The target is a DUF4054 domain-containing protein from Acinetobacter qingfengensis.

Target sequence: MSVNFTNKPNYFFFAQALINFLQGKIQSGVITDSRHSFALATIYETFGQDLAASTANLDGILNIADNYYAGDDPQQKLIEQYRINAESNQIEFIFNEATVNAIKYGAELHAPDPTLYE

Starting minibinder sequence: SSMSSREQEIEERKRELREYMESLQRAMKAYFEKLGAADSKQGKKVKKIGMTMYNIYAKELKELEQ

Backbone model:
């Protein structure tokens, strides 16, 4: 019987780093509405990684990050959709506007339970 | 002598957990060395997550070593 691998060791850590980055961009006014794109190199820098050398799987990290939510409603997520374009080395986020506004006014983002990803 | 299938699964899981813990330590070290924000509010959040995952893996490893 094979060993089950449900999560990669660094992805929750990197998901929190990504969320910190996005929250900072919202609070500083760089992100103002529901859509924003970043270079993938910029995203990997938030992990402390160089894009060209990293083995981190961004889809795996985003599978955790897209479950972060504001307030007391787990359905009020920050990231509604994302699209990674490896050819252009870009990621586009589509955000929940109510959540972006809540963060601008000091709402905290909540992580999903890490034991769901062990 | 050869190990049973269950013994092989246990040894593989122990190896996997050690790799996870080492990889997590390297990721945390690289993040804080490069970004320099360990004692900020945001740095404390990232550190808490990293330590939580590390401790989960360490607990499972300890149980398998008994």
């Amino acid at each position: 019987m094979s060993v089950n691998f449900t999560n990669k060791p660094n992805y929750f850590f990197f998901a929190q780093a990504l969320i910190n980055f996005l929250q900072g961009k919202i609070q500083s006014g760089v992100i103002t509405d529901s859509r924003h794109s970043f270079a993938l190199a910029t995203i990997y820098e938030t992990f402390g990684q160089d894009l060209a050398a990293s083995t981190a799987n961004l889809d795996g990290i985003l599978n955790i990050a897209d479950n972060y939510y504001a307030g007391d409603d787990p359905q009020q997520k920050l990231i509604e959709q994302y699209r990674i374009n490896a050819e252009s080395n870009q990621i586009e986020f589509i955000f929940n506007e109510a959540t972006v506004n809540a963060i601008k006014y000091g709402a905290e983002l909540h992580a999903p339970d890490p034991t769901l990803y062990e | 002598s050869s190990m049973s299938s269950r013994e092989q699964e246990i040894e593989e899981r122990k190896r996997e957990l050690r790799e996870y813990m080492e990889s997590l330590q390297r990721a945390m070290k690289a993040y804080f060395e490069k970004l320099g924000a360990a004692d900020s509010k945001q740095g404390k959040k990232v550190k808490k997550i990293g330590m939580t995952m590390y401790n989960i893996y360490a607990k499972e490893l300890k149980e398998l070593e008994q």

All structures and effects here are computed rather than measured, and each outcome comes from comparing predicted interfaces.

## Round 1: Val46

Problem: Binder Val46, in the second helix, rests against target Phe13 and Gln16. What does changing valine 46 to proline do?

Solution: Computed binding goes down, so the starting design remains the reference. The variant cannot be placed on the target with confidence. Proline lacks the backbone NH needed for helical hydrogen bonding and probably distorts this helix.

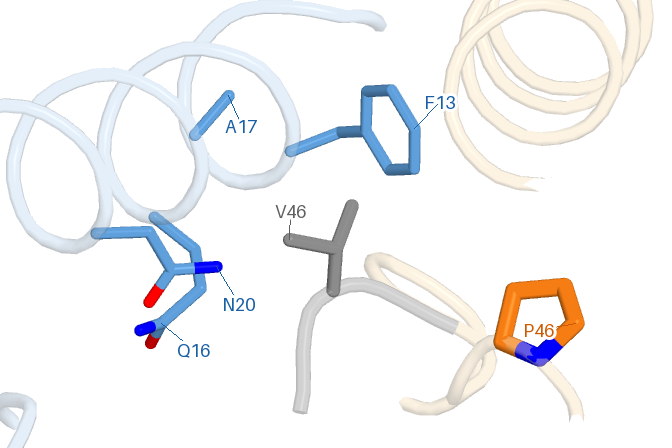
Binder valine 46 (old side chain, gray) to proline (new, orange), with the variant laid onto the earlier pose beside target Phe13, Gln16, Ala17 and Asn20 (blue). Throughout, dashed lines are the polar contacts of just the one model drawn; a bond that most other predictions lack is treated as absent in the text.

## Round 2: Ile49

Problem: Further along that helix, binder Ile49 touches target Phe12 and Gln16. How does isoleucine 49 to alanine fare?

Solution: Computed binding goes up, and this design becomes the reference. Alanine keeps both partners, and binder Met53 now reaches target Phe12. The smaller side chain may let the helix settle closer.

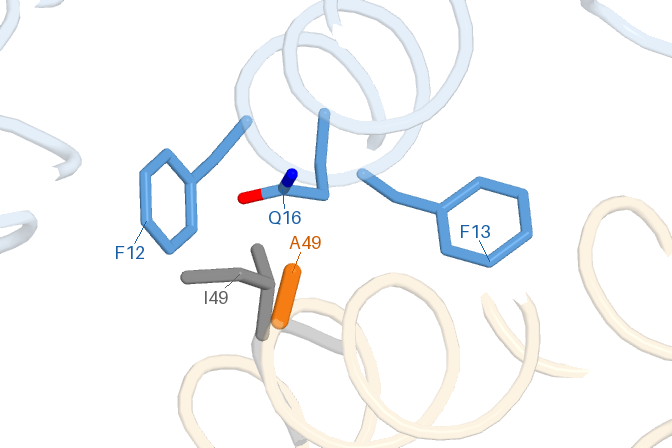
Binder isoleucine 49 to alanine, with target Phe12, Phe13 and Gln16.

## Round 3: Ala49

Problem: Binder Ala49 now sits against target Phe12 and Gln16. What follows from alanine 49 to leucine?

Solution: The substitution sends computed binding sharply down and is dropped. No reliable bound arrangement emerges. Since alanine outperforms both isoleucine and leucine, space here is probably tight.

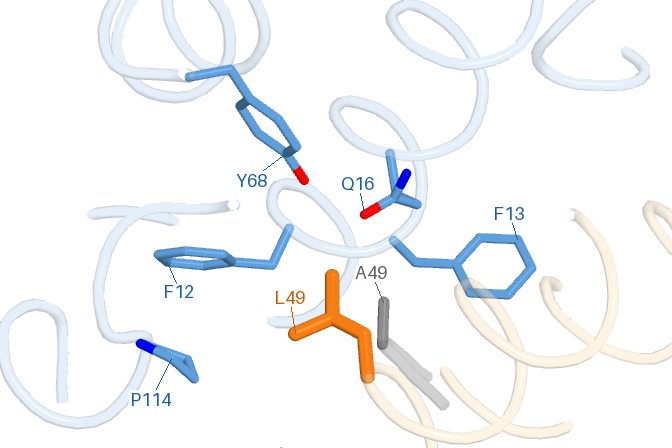
Binder alanine 49 to leucine, with target Phe12, Phe13, Gln16, Tyr68 and Pro114.

## Round 4: Ile56

Problem: Binder Ile56, late in the second helix, leans on target Thr115. What is the effect of isoleucine 56 to tryptophan?

Solution: Computed binding goes down steeply, and the reference keeps isoleucine. The variant's placement is uncertain, but the broad, rigid indole ring may be too large for this spot.

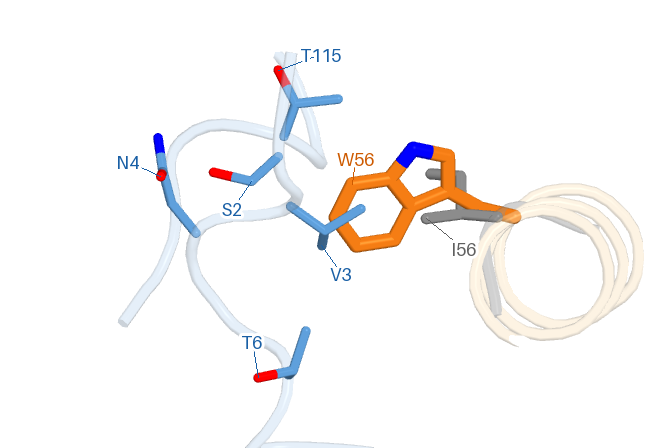
Binder isoleucine 56 to tryptophan, with the variant laid onto the earlier pose beside target Ser2, Val3, Asn4, Thr6 and Thr115.

## Round 5: Tyr31

Problem: In the binder's first helix, Tyr31 contacts target Phe13, Ala17, Thr46 and Phe47. What happens with tyrosine 31 to leucine?

Solution: Tyrosine stays, because computed binding goes far down with leucine. The prediction yields no dependable complex. Leucine is hydrophobic too, but likely lacks the reach and flat face needed to cover this partly aromatic patch.

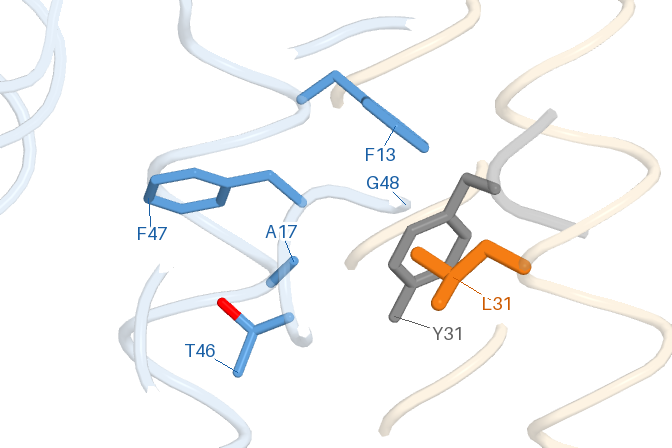
Binder tyrosine 31 to leucine, with target Phe13, Ala17, Thr46, Phe47 and Gly48.

## Round 6: Met53

Problem: Binder Met53, in the second helix, lies against target Phe12 and Pro114. How does methionine 53 to aspartate compare?

Solution: Computed binding goes up by a large margin, giving a new reference. Aspartate touches target Tyr11 and Phe12 and hydrogen bonds to the backbone of Phe12 and Phe13. These residues begin a target helix, where free NH groups and a partial positive charge suit a carboxylate, so the aspartate probably caps that helix.

The binder also repositions. Its Ile10 and Arg13 meet target Phe5, and Arg13 bonds to the backbone of target Thr6, while binder Ser23 loses its hydrogen bond to target Asn10.

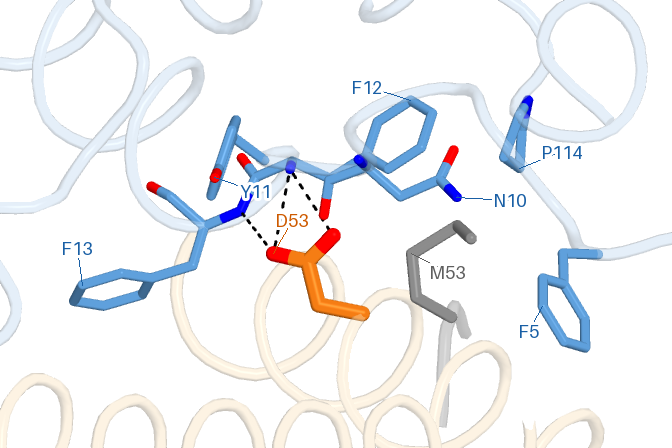
Binder methionine 53 to aspartate, with target Phe5, Asn10, Tyr11, Phe12, Phe13 and Pro114.

## Round 7: Lys34

Problem: In the reference, Lys34 of the binder's first helix has no lasting partner on the target. What does lysine 34 to glutamine do?

Solution: Computed binding holds about level, and lysine is retained. Glutamine only grazes target Glu45 and Gly48, while binder Ile10 and Ala27 lose touch with target Phe5 and Phe13, respectively. One flexible polar side chain seems as suitable as another here.

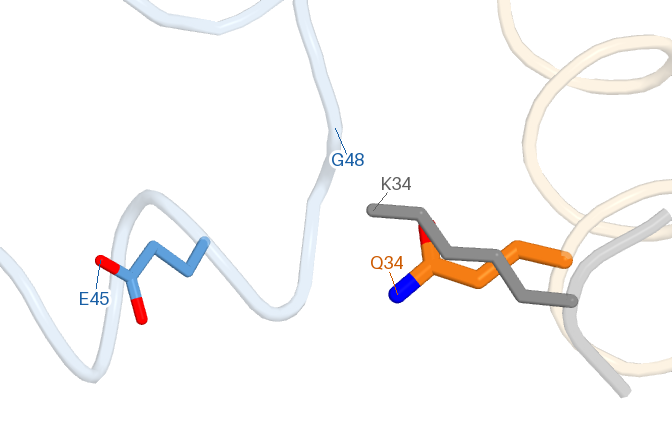
Binder lysine 34 to glutamine, with target Glu45 and Gly48.

## Round 8: Lys45

Problem: Binder Lys45, in the second helix, touches target Gln16 and hydrogen bonds to the backbone of Leu109. What comes of lysine 45 to asparagine?

Solution: There is little change in computed binding, so the reference stands. The shorter asparagine keeps target Gln16 but loses the backbone bond, and binder Ile10 leaves target Phe5. Neither lost contact appears essential.

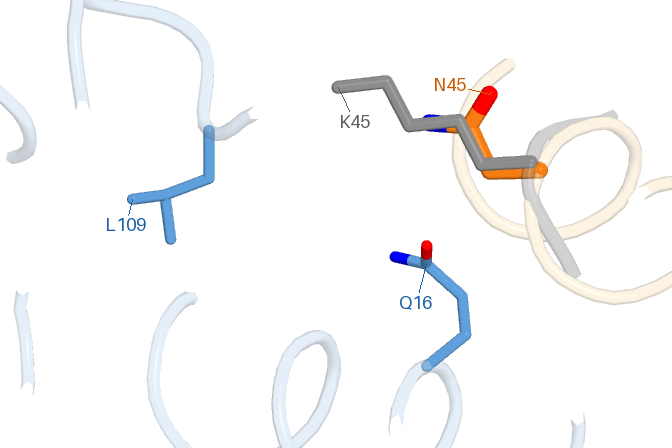
Binder lysine 45 to asparagine, with target Gln16 and Leu109.

## Round 9: Arg6

Problem: Early in the first helix, binder Arg6 rests on target Val3. How does arginine 6 to tyrosine turn out?

Solution: Computed binding stays much the same, and arginine remains. Tyrosine finds no consistent partner, suggesting that this end of the binder contributes little. Also lost are binder Ile10's contact with target Phe5 and binder Tyr31's hydrogen bond to target Asn20.

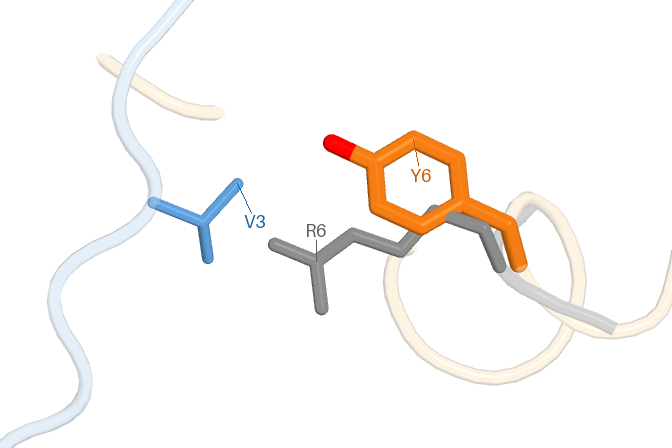
Binder arginine 6 to tyrosine, with the old binder laid onto the new pose beside target Val3.

## Round 10: Glu60

Problem: Binder Glu60, toward the end of the second helix, hydrogen bonds to target Thr6, including its backbone. What is the effect of glutamate 60 to aspartate?

Solution: The reference is kept, as computed binding scarcely moves. Aspartate has the same charge but is one carbon shorter and merely brushes target Thr6. The lost bonds may be worth little because water can replace them.

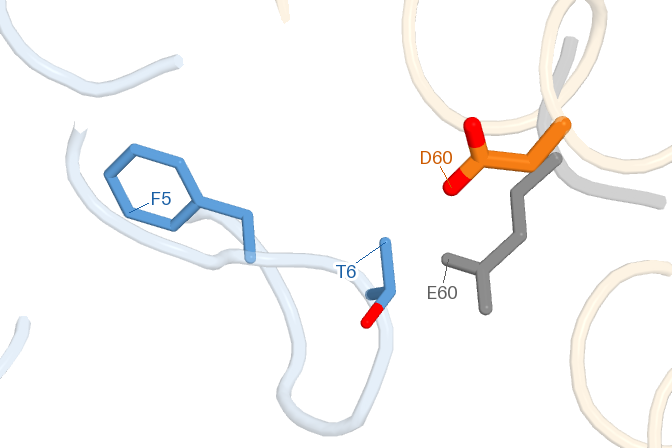
Binder glutamate 60 to aspartate, with target Phe5 and Thr6.

## Round 11: Ala27

Problem: Binder Ala27, in the first helix, nestles against target Phe13 and Phe14. What happens with alanine 27 to serine?

Solution: Computed binding is essentially unchanged, and alanine stays. Serine keeps both contacts and adds a hydrogen bond to target Gln49. That bond may only repay the cost of drawing a hydroxyl out of water.

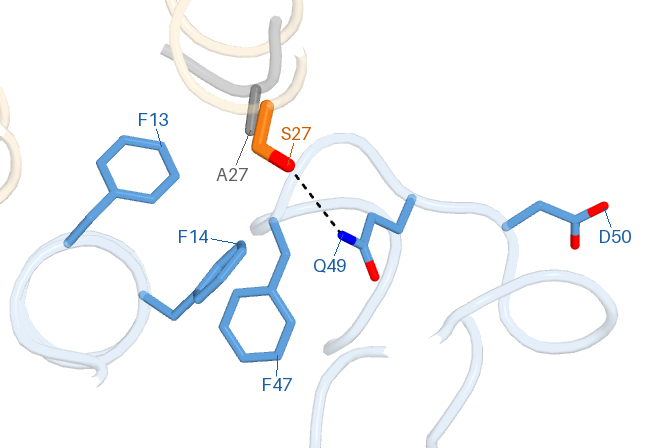
Binder alanine 27 to serine, with target Phe13, Phe14, Phe47, Gln49 and Asp50.

## Round 12: Lys34

Problem: Binder Lys34 still makes no regular contact with the target. How does lysine 34 to phenylalanine fare?

Solution: Computed binding goes down heavily, and the substitution is discarded. The ring finds no stable partner either. Binder Arg13 and Tyr31 lose their hydrogen bonds to target Thr6 and Asn20, and binder Ala27 leaves target Phe13, although binder Arg26 and Val46 gain target Asp50 and Ala17.

Some of these losses also occur in neutral rounds, so the contacts do not fully explain the drop. Given the glutamine result, this site may prefer flexible polar side chains.

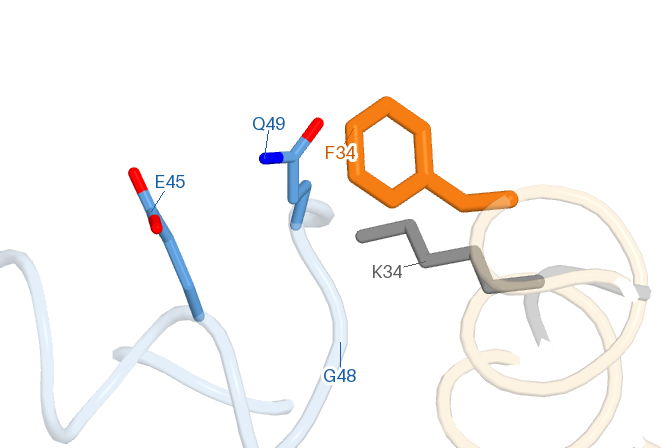
Binder lysine 34 to phenylalanine, with target Glu45, Gly48 and Gln49.

## Round 13: Leu35 and Val46

Problem: Binder Leu35, in the first helix, has no persistent target contact, while binder Val46 touches target Phe13 and Gln16. What do leucine 35 to histidine and valine 46 to methionine do together?

Solution: With the pair, computed binding goes up, and both enter the reference. Histidine lies against target Thr46 and hydrogen bonds to its backbone. Methionine keeps valine's partners and extends to target Ala17. Binder Leu24 gains target Asn10, while the binder's Ile10, Ala27 and Tyr31 lose their respective links to target Phe5, Phe13 and Asn20.

A new polar anchor and a longer, helix-friendly hydrophobic side chain could each help, but neither is tested alone.

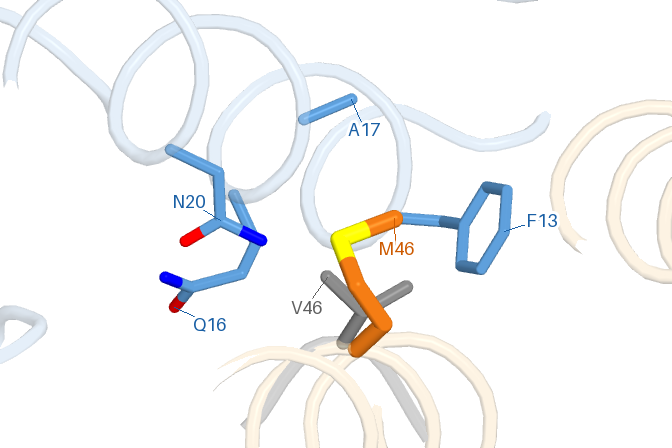
Binder valine 46 to methionine, with target Phe13, Gln16, Ala17 and Asn20.

## Round 14: Tyr20

Problem: Binder Tyr20, midway along the first helix, lies against target Pro9. What follows from tyrosine 20 to aspartate?

Solution: Computed binding remains about even, leaving the reference in place. Aspartate only skims target Pro9 and Asn10, so the aromatic ring appears dispensable.

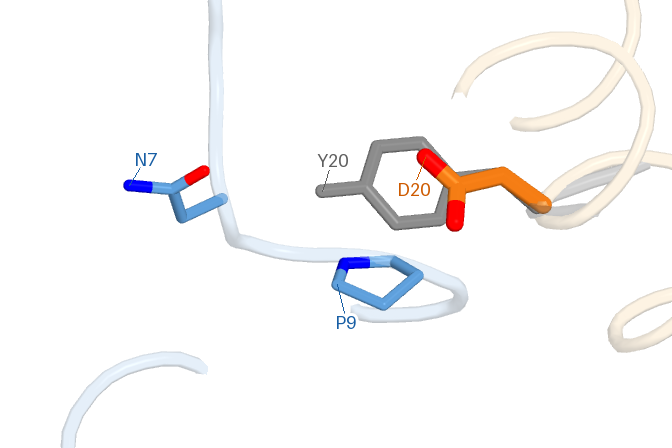
Binder tyrosine 20 to aspartate, with target Asn7 and Pro9.

## Round 15: Tyr20

Problem: With binder Tyr20 still against target Pro9, what does tyrosine 20 to arginine do?

Solution: This substitution takes computed binding a long way down and is not kept. Arginine makes no sustained contact, and the binder sits differently. Its Leu24 leaves target Asn10, its Tyr31 leaves target Ala17, and its His35 loses the bond to target Thr46. Since aspartate is tolerated, arginine's length or positive charge is a likelier cause than loss of the ring.

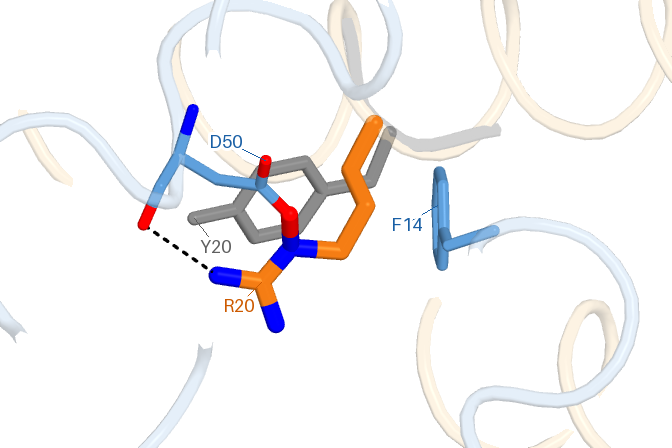
Binder tyrosine 20 to arginine, with the old binder laid onto the new pose beside target Phe14 and Asp50.

## Round 16: Ser23

Problem: Binder Ser23, in the first helix, lightly brushes target Asn10. How does serine 23 to aspartate compare?

Solution: No clear change appears in computed binding, and serine stays. Aspartate makes the same faint contact, probably leaving its charge mostly in water.

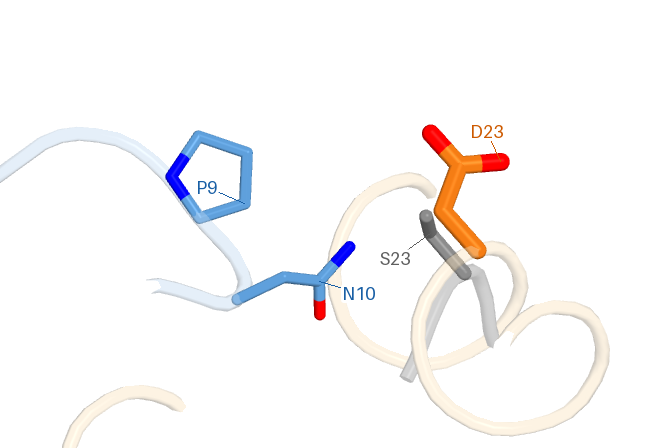
Binder serine 23 to aspartate, with target Pro9 and Asn10.

## What the predictions favor

The best design comes from round 13 and carries leucine 35 to histidine, valine 46 to methionine, isoleucine 49 to alanine and methionine 53 to aspartate. Its computed binding is far above the starting design's, and its interface is confidently predicted.

Final sequence: SSMSSREQEIEERKRELREYMESLQRAMKAYFEKHGAADSKQGKKMKKAGMTDYNIYAKELKELEQ

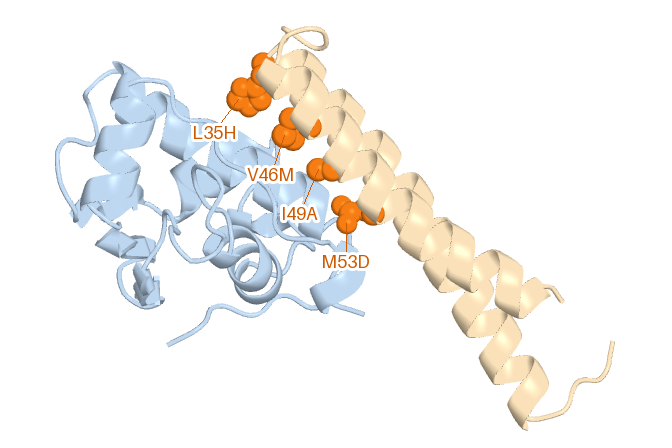
The final complex, with the target pale blue, the binder pale orange and side chains that differ from the start as orange spheres.

The predictions favor a binder that surrounds the start of the target helix bearing Phe12, Phe13 and Gln16. On the binder, that means aspartate at 53 to meet the exposed backbone, a small side chain at 49, and tyrosine at 31 against target Phe13 and Ala17. Binder Leu24, Met28 and Met46 add hydrophobic cover over target Phe13, Ile56 meets target Phe12, and His35 bonds to the backbone of target Thr46. Met46 and His35 are supported only as a pair.

Binder Lys41 and Lys45 form salt bridges with target Glu108, though asparagine at 45 is tolerated in an earlier reference. The changes tried at binder positions 6, 23, 27 and 60 make little predicted difference. The predictions argue against proline at 46, bulk at 49, tryptophan at 56, leucine at 31, phenylalanine at 34 and arginine at 20.